How does a small protein grip a surface where charged side chains lie beside aromatic rings? The charges need partners to compensate for the water they lose, while the rings offer surface for nonpolar packing. This site on calpastatin from Alphaproteobacteria poses both problems.

Target sequence: MIKGGTKMYDLDRFIDAQDEDYETALFELKRGRKQSHWIWYIFPQLASLGYSYRAKFYGLDDLDEARAYLDHPVLGPRYLACVEILLAHADRPIRSIMGSDVDVDKLLSSLTLMQRAGGGDRITDAIALFYEGRSCPKTNETLTSM

Starting binder, a helical miniprotein of 68 residues: VNFAELSDAELVTYYRQLRRDGRREEAKRLRAWIRKNYGDDGKQEFLLHFYNGASNAELAALLAKYRQ

In silico complex, binder last:
């Protein structure tokens, strides 16, 4: 599918995916342990960094789509609510919360993208707390080349 | 509409009608029913292919793979 010319982002794909799974993600994050498969549409990363069809489909095309996601009246607040819950687990390594190195990497990629999109200080705080302030190099390099 | 009485093909046709008509709450109920009866993977694959323009026949065949 080509997203050229005048871009119209279909953020409804995230709304549809998040139906029941947003509440599941909140529950799992609150107890400090991810168990279900919701990473792609709760913490989206750049589409170009995805390998699977699902990772590419729920990937954000560019910084403009990331800003649109954050400005969305449902998706933006949901993203930030999840970040706030992560921050409440300040005493735990992120690996113990996310359950796998892959998901730890995907979370950093998403946080880096949203930080660049103007998502605010709480996203910066999460990167500082869980990743020693080190953002995702692939995300930064990709955004710079755009 | 009683979703349990619909075939896979009828579910797909009805879902397209709901989306075309802007019936967001019923579409959400149908997505929840699909998740319950075809699993989370069935729902997510259905949505992925729906958004990528799959035909009704392709979507119905996909649902059949995930029927529980």
């Amino acid at each position: 599918m080509i997203k050229g010319g005048t871009k119209m982002y279909d953020l409804d794909r995230f709304i549809d995916a998040q139906d029941e799974d947003y509440e599941t993600a909140l529950f799992e994050l609150k107890r400090g342990r991810k168990q279900s498969h919701w990473i792609w549409y709760i913490f989206p990363q750049l589409a170009s960094l995805g390998y699977s069809y699902r990772a590419k489909f729920y990937g954000l095309d560019d910084l403009d789509e990331a800003r649109a996601y954050l400005d969305h009246p449902v998706l933006g607040p949901r993203y930030l609510a999840c970040v706030e819950i992560l921050l409440a687990h300040a005493d735990r390594p992120i690996r113990s919360i996310m359950g796998s190195d892959v998901d730890v990497d995907k979370l950093l990629s998403s946080l880096t993208l949203m930080q660049r999109a103007g998502g605010g200080d709480r996203i910066t705080d999460a990167i500082a707390l869980f990743y020693e302030g080190r953002s995702c190099p692939k995300t930064n390099e990709t955004l710079t080349s755009m | 509409v009683n979703f349990a009485e619909l075939s896979d093909a009828e579910l797909v046709t009805y879902y397209r009608q709901l989306r075309r008509d802007g019936r967001r709450e019923e579409a959400k109920r149908l997505r929840a029913w699909i998740r319950k009866n075809y699993g989370d993977d069935g729902k997510q694959e259905f949505l992925l292919h729906f958004y990528n323009g799959a035909s009704n026949a392709e979507l119905a065949a996909l649902l059949a793979k995930y029927r529980q």

The target presents an acidic stretch, including Asp12, Asp16, Asp19, Glu20 and Asp21, alongside a patch formed by Tyr53, Arg54, Phe57 and Tyr58. All structures and binding outcomes here come from computation, not measurement. Each candidate makes one replacement in the working design, the best binder so far, and is compared with it.

## Candidate 1: position 51

Arginine in place of Tyr51 weakens predicted affinity. The tyrosine, on binder helix 3, rests against target Asp10, Arg13, Asp16 and Phe57, and hydrogen-bonds to Asp16 and the backbone of Asp12 and Arg13. Arginine yields no reliable pose; despite the nearby acids, its flexible chain probably cannot reproduce that fit.

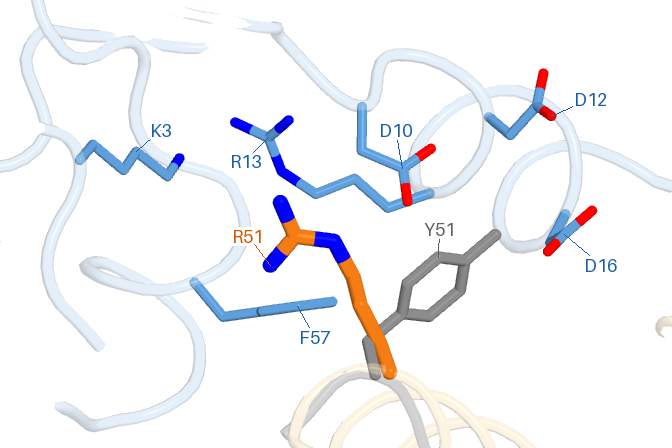
Arginine (orange) in place of Tyr51 (gray), overlaid on the earlier pose, with target residues including Arg13, Asp16 and Phe57 in blue. Throughout, dashed lines are the polar contacts of just the one model drawn; the text follows the consensus of the predictions, so the two can differ.

## Candidate 2: position 51

The binder bearing glutamine in place of Tyr51 is predicted to stick far worse than the working design. Its placement is uncertain. Glutamine can form hydrogen bonds, but lacks the ring that lies against target Arg13 and Phe57.

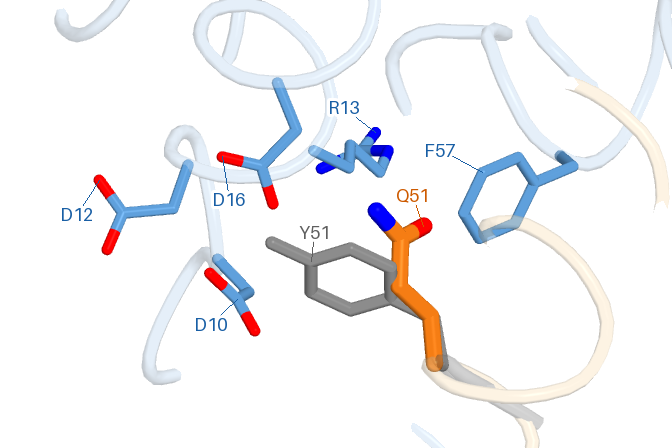
Glutamine in place of Tyr51, overlaid on the earlier pose beside target Arg13, Asp16 and Phe57.

## Candidate 3: position 19

Here glutamine in place of Arg19 is examined, and modelled binding is diminished. The arginine reaches from helix 1 to form a salt bridge with target Asp16. No dependable pose emerges, but losing that charge pairing is a likely cause.

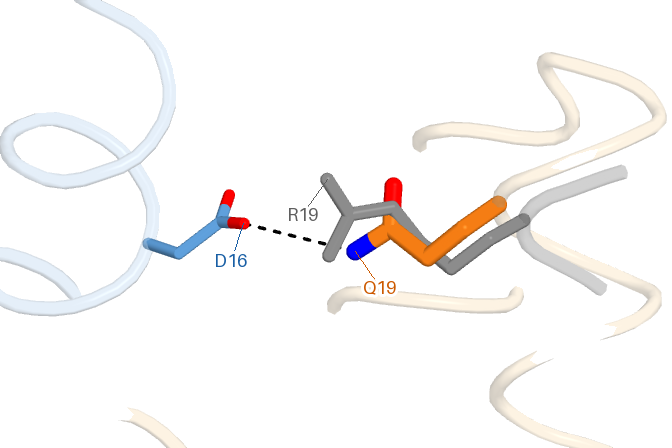
Glutamine in place of Arg19, with target Asp16.

## Candidate 4: position 44

Arginine in place of Gln44 is expected to weaken binding greatly. The glutamine, on helix 3, lies against target Arg54 and hydrogen-bonds to Tyr58. The new complex is uncertain, though a positive charge beside Arg54 could be repelled.

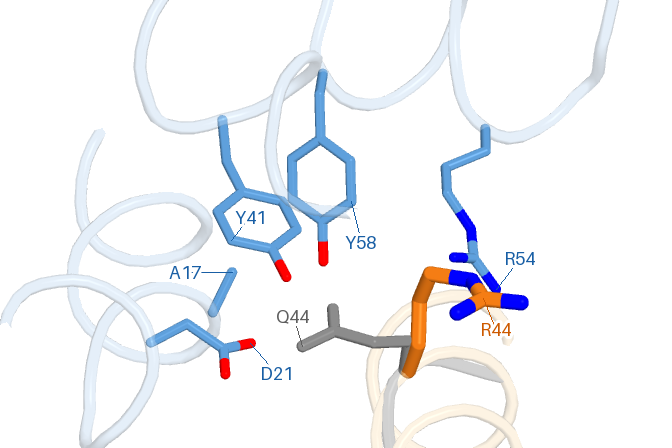
Arginine in place of Gln44, overlaid on the earlier pose near target Arg54 and Tyr58.

## Candidate 5: position 44

Valine in place of Gln44 sharply lowers predicted affinity. The binder cannot be placed with confidence. Short, branched valine may fail to reach target Arg54 and Tyr58, and it is generally less suited to a helix.

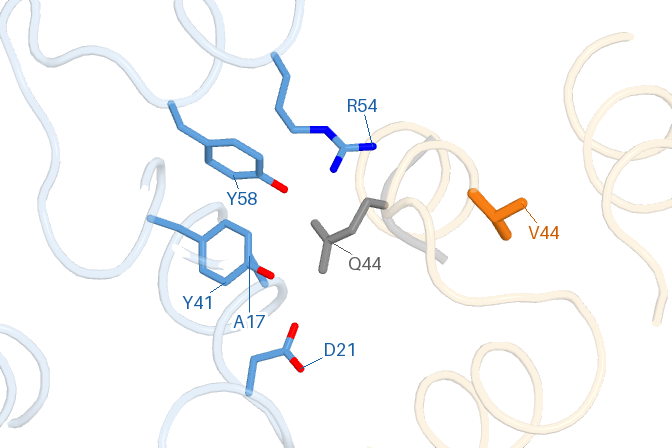
Valine in place of Gln44, overlaid on the earlier pose near target Arg54 and Tyr58.

## Candidate 6: position 15

With asparagine in place of Tyr15, the binder is predicted to hold on far worse than the working design. This helix 1 tyrosine only grazes target Asp16, and the variant has no trustworthy pose, so contacts do not explain the loss. The ring may support the binder's own fold.

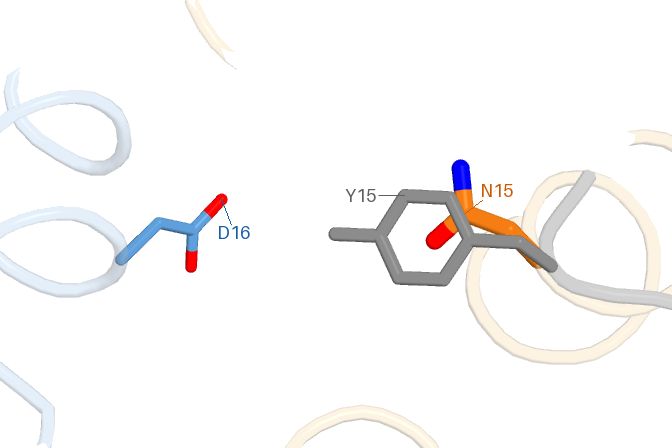
Asparagine in place of Tyr15, with target Asp16.

## Candidate 7: position 52

Here the replacement is isoleucine in place of Asn52, and computed binding is essentially unaffected. Asparagine, on helix 3, just brushes target Phe57, whereas isoleucine packs against both Tyr53 and Phe57. Meanwhile binder Arg35 loses its salt bridge to target Asp21, perhaps offsetting the gain. Asn52 stays.

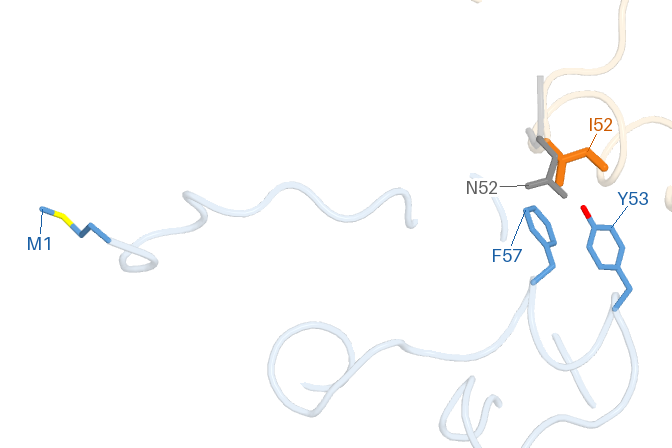
Isoleucine in place of Asn52, with target Tyr53 and Phe57.

## Candidate 8: position 19

The expectation is that serine in place of Arg19 weakens binding severely. No convincing pose is found. Serine has neither the charge nor the reach for the bridge to target Asp16, which may explain why it costs more than glutamine.

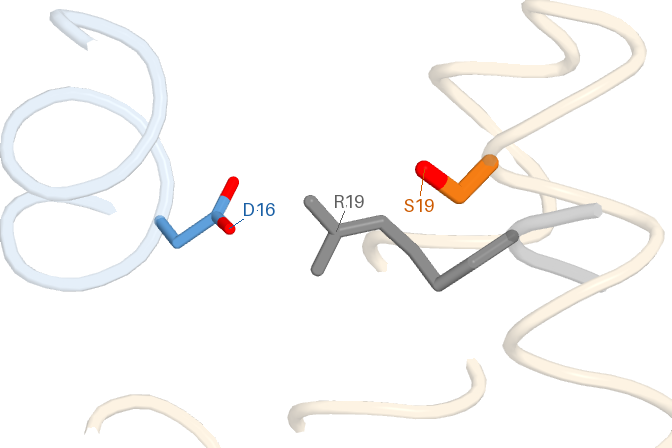
Serine in place of Arg19, with target Asp16.

## Candidate 9: position 41

Glutamine in place of Asp41 reduces predicted affinity. The aspartate, on helix 3, forms a salt bridge with target Arg54. The new contacts are uncertain, but a neutral amide is presumably a poorer partner for that positive charge.

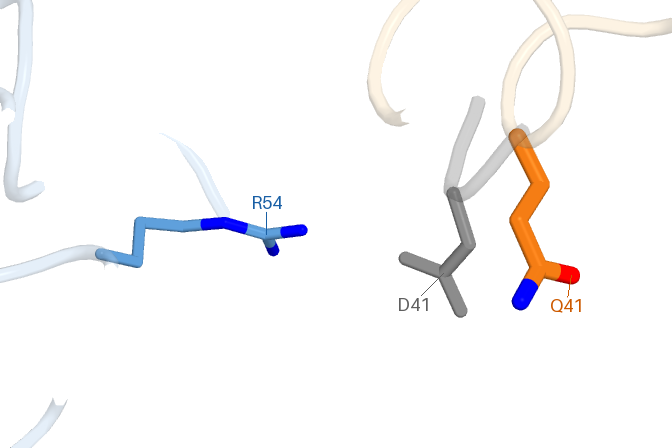
Glutamine in place of Asp41, with target Arg54.

## Candidate 10: position 51

The binder carrying asparagine in place of Tyr51 is modelled as sticking far worse than the working design. It has no reliable pose. Asparagine seems too small to cover target Phe57 while also reaching the backbone of Asp12 and Arg13.

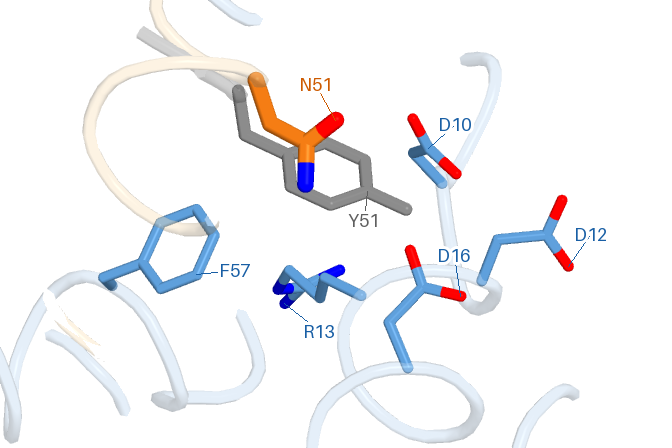
Asparagine in place of Tyr51, overlaid on the earlier pose beside target Asp12, Arg13 and Phe57.

## Candidate 11: position 44

Here methionine in place of Gln44 is tried, and predicted binding is greatly diminished. The bound arrangement is unresolved. Flexible methionine probably gives up the hydrogen bond to target Tyr58 without enough packing in return. The starting binder remains the working design.

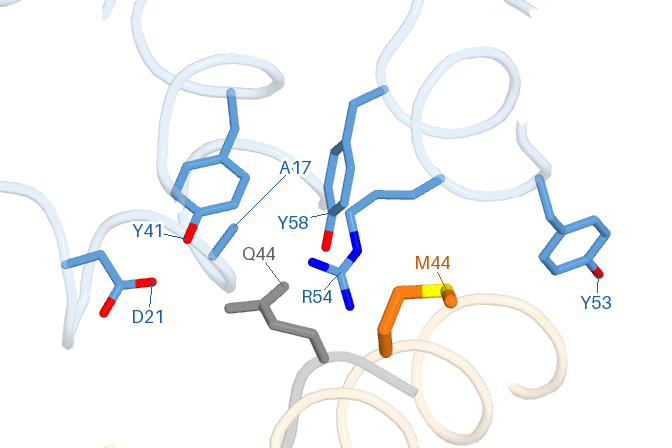
Methionine in place of Gln44, with target Tyr53, Arg54 and Tyr58.

## Candidate 12: position 33

Histidine in place of Trp33 is expected to strengthen binding. Neither side chain at this helix 2 position touches the target steadily, so direct contacts offer no explanation. Binder Lys28 now rests against target Asp19, which may reflect a small adjustment of the helix. His33 is carried forward.

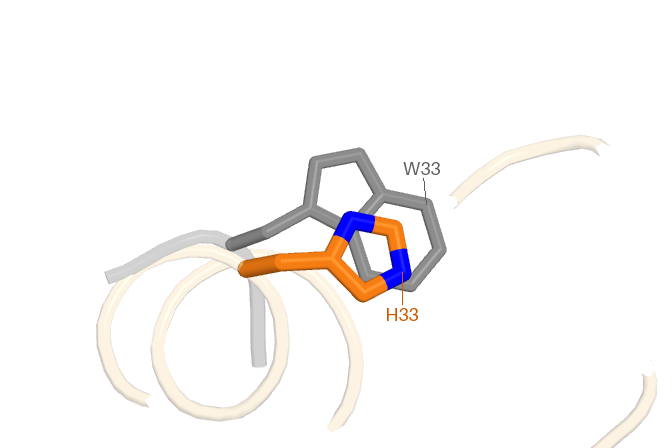
Histidine in place of Trp33, with no target residue near enough to draw.

## Candidate 13: position 51

Phenylalanine in place of Tyr51 greatly weakens predicted affinity. No secure pose results, but the chemical difference is only a hydroxyl. Tyrosine's hydrogen bonding to target Asp16 and the nearby backbone therefore appears to supply something a ring alone cannot.

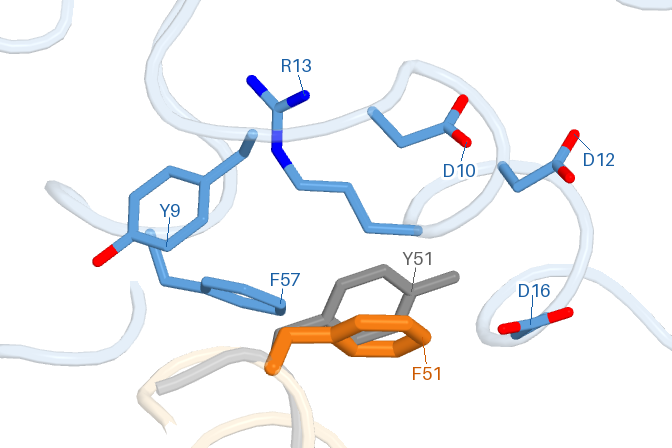
Phenylalanine in place of Tyr51, overlaid on the earlier pose beside target Asp12, Arg13 and Asp16.

## Candidate 14: position 44

The binder bearing phenylalanine in place of Gln44 is predicted to stick far better than the working design. Glutamine's hydrogen bond to target Tyr58 goes, but packing extends from Arg54 alone to Tyr53, Arg54, Phe57 and Tyr58. A broad, rigid ring apparently fills this aromatic patch as arginine, valine and methionine cannot. Phe44 joins His33 in the working design.

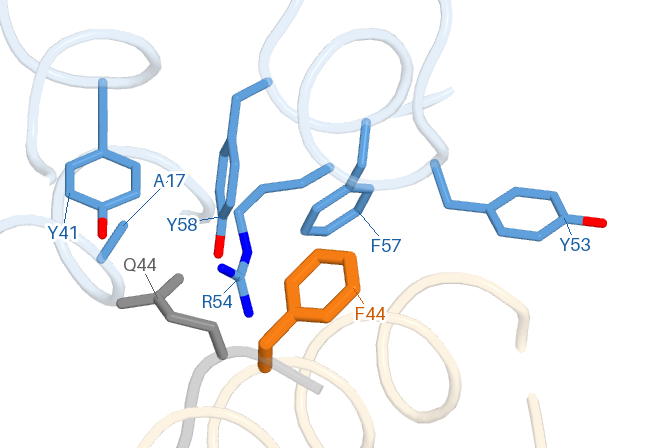
Phenylalanine in place of Gln44, with target Tyr53, Arg54, Phe57 and Tyr58.

## Candidate 15: position 51

Here tryptophan in place of Tyr51 is examined, and computed binding falls steeply. Tryptophan still meets target Arg13 and Phe57 and hydrogen-bonds to Asp16, but the backbone bonds to Asp12 and Arg13 disappear. Binder Arg24 also loses its bridge to target Asp12, and binder Asn52 its contacts with target Tyr9. The larger ring may disturb its whole neighbourhood, and Tyr51 stays.

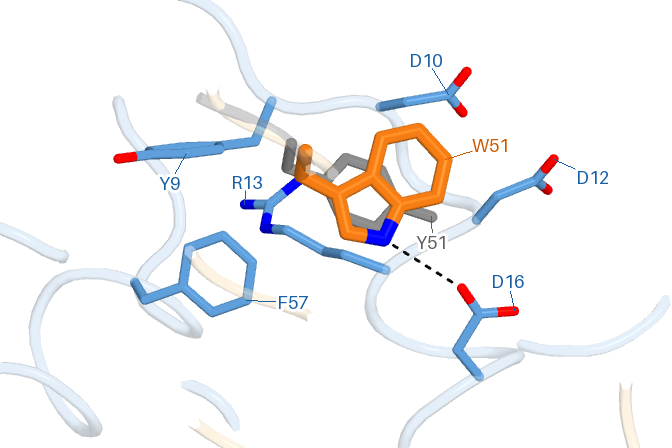
Tryptophan in place of Tyr51, with target Tyr9, Asp12, Arg13, Asp16 and Phe57.

## Candidate 16: position 31

The prediction is that asparagine in place of Arg31 weakens binding. From helix 2, arginine lies against target Asp16 and Asp19 and forms salt bridges with both. Asparagine, probably too short and lacking charge, only skims Asp16 and Glu20. Bridges from binder Arg24 to target Asp12 and binder Lys43 to target Asp19 also vanish.

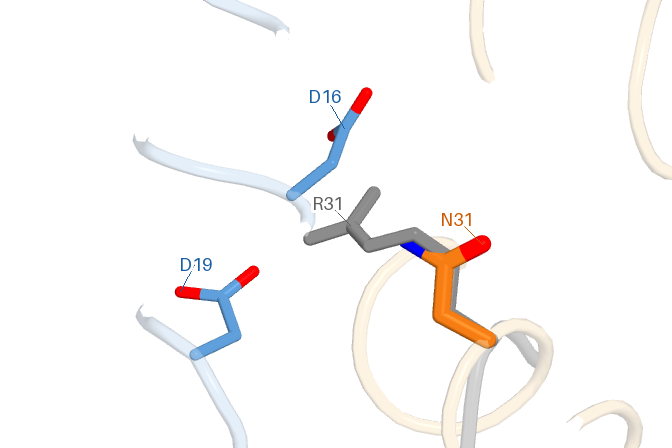
Asparagine in place of Arg31, with target Asp16 and Asp19.

## Candidate 17: position 31

Histidine in place of Arg31 cuts predicted affinity sharply. Shorter and mostly neutral, it loses the bridges to target Asp16 and Asp19 and makes no lasting contact. Binder Arg24 switches from target Asp12 to Asp19, binder Arg35 releases target Glu20, and binder Lys43 loses its bond to the target's Asp16 backbone. Arg31, which is retained, seems to organize a wider network.

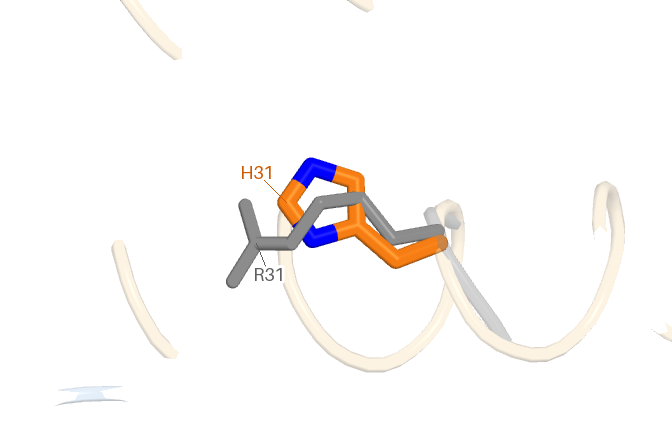
Histidine in place of Arg31, with the old binder overlaid on the new pose and no target residue near enough to draw.

## Candidate 18: position 45

With phenylalanine in place of Glu45, the binder is predicted to stick better than the working design. This helix 3 glutamate pairs with target Arg54 in the starting complex, but has no steady partner in the working design. Phenylalanine settles against target Tyr53, and binder Leu48 regains contact with that ring, plausibly extending the nonpolar interface. Phe45 is kept.

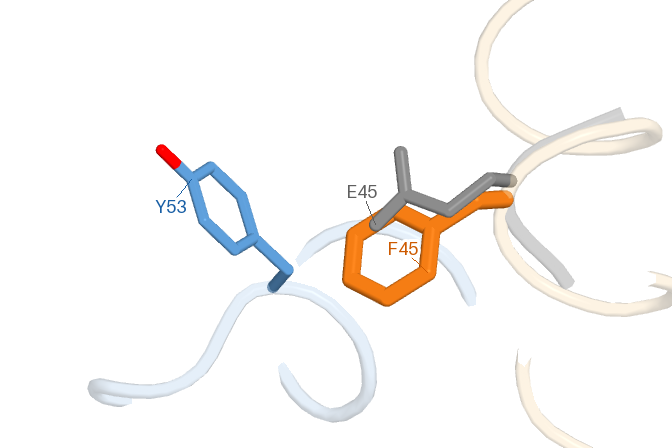
Phenylalanine in place of Glu45, with target Tyr53.

## What this target wants

The best design combines histidine in place of Trp33 with phenylalanine in place of both Gln44 and Glu45. It is predicted to bind far better than the start, with a confidently modelled interface.

Final sequence: VNFAELSDAELVTYYRQLRRDGRREEAKRLRAHIRKNYGDDGKFFFLLHFYNGASNAELAALLAKYRQ

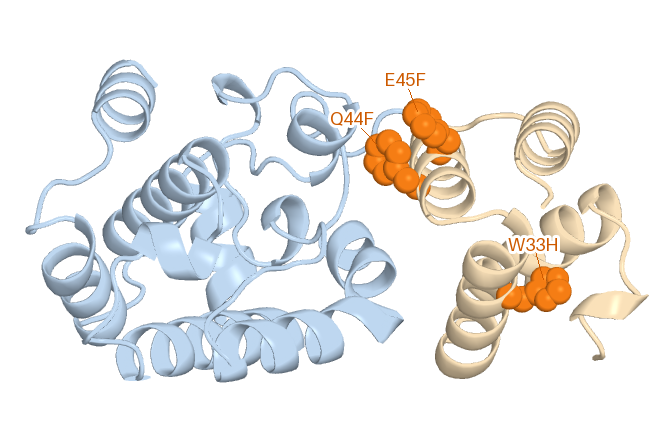
The final complex, with the target pale blue, the binder pale orange and side chains that differ from the start as orange spheres.

Along the target's acidic stretch, the predictions favor long, positive side chains, particularly binder Arg19 against Asp16 and binder Arg31 against Asp16 and Asp19. The binder's Arg24, Arg35 and Lys43 add salt bridges, though they are not tested individually. Position 51 calls for tyrosine, whose ring and hydroxyl seem to be needed together.

At the aromatic patch, the predictions favor phenylalanine at binder position 44 above all, then at 45, with Leu48 packing alongside and Asp41 pairing with target Arg54. Histidine at 33 and tyrosine at 15 are preferred for reasons the contacts leave open.

The changes to avoid, on these predictions, are neutralizing positions 19, 31 or 41, replacing Tyr51 even with another aromatic, and putting arginine, valine or methionine at 44. Nonpolar contact alone brings no assured gain, as isoleucine at 52 shows; it appears to pay when the shape fits and the surrounding charge pairs survive.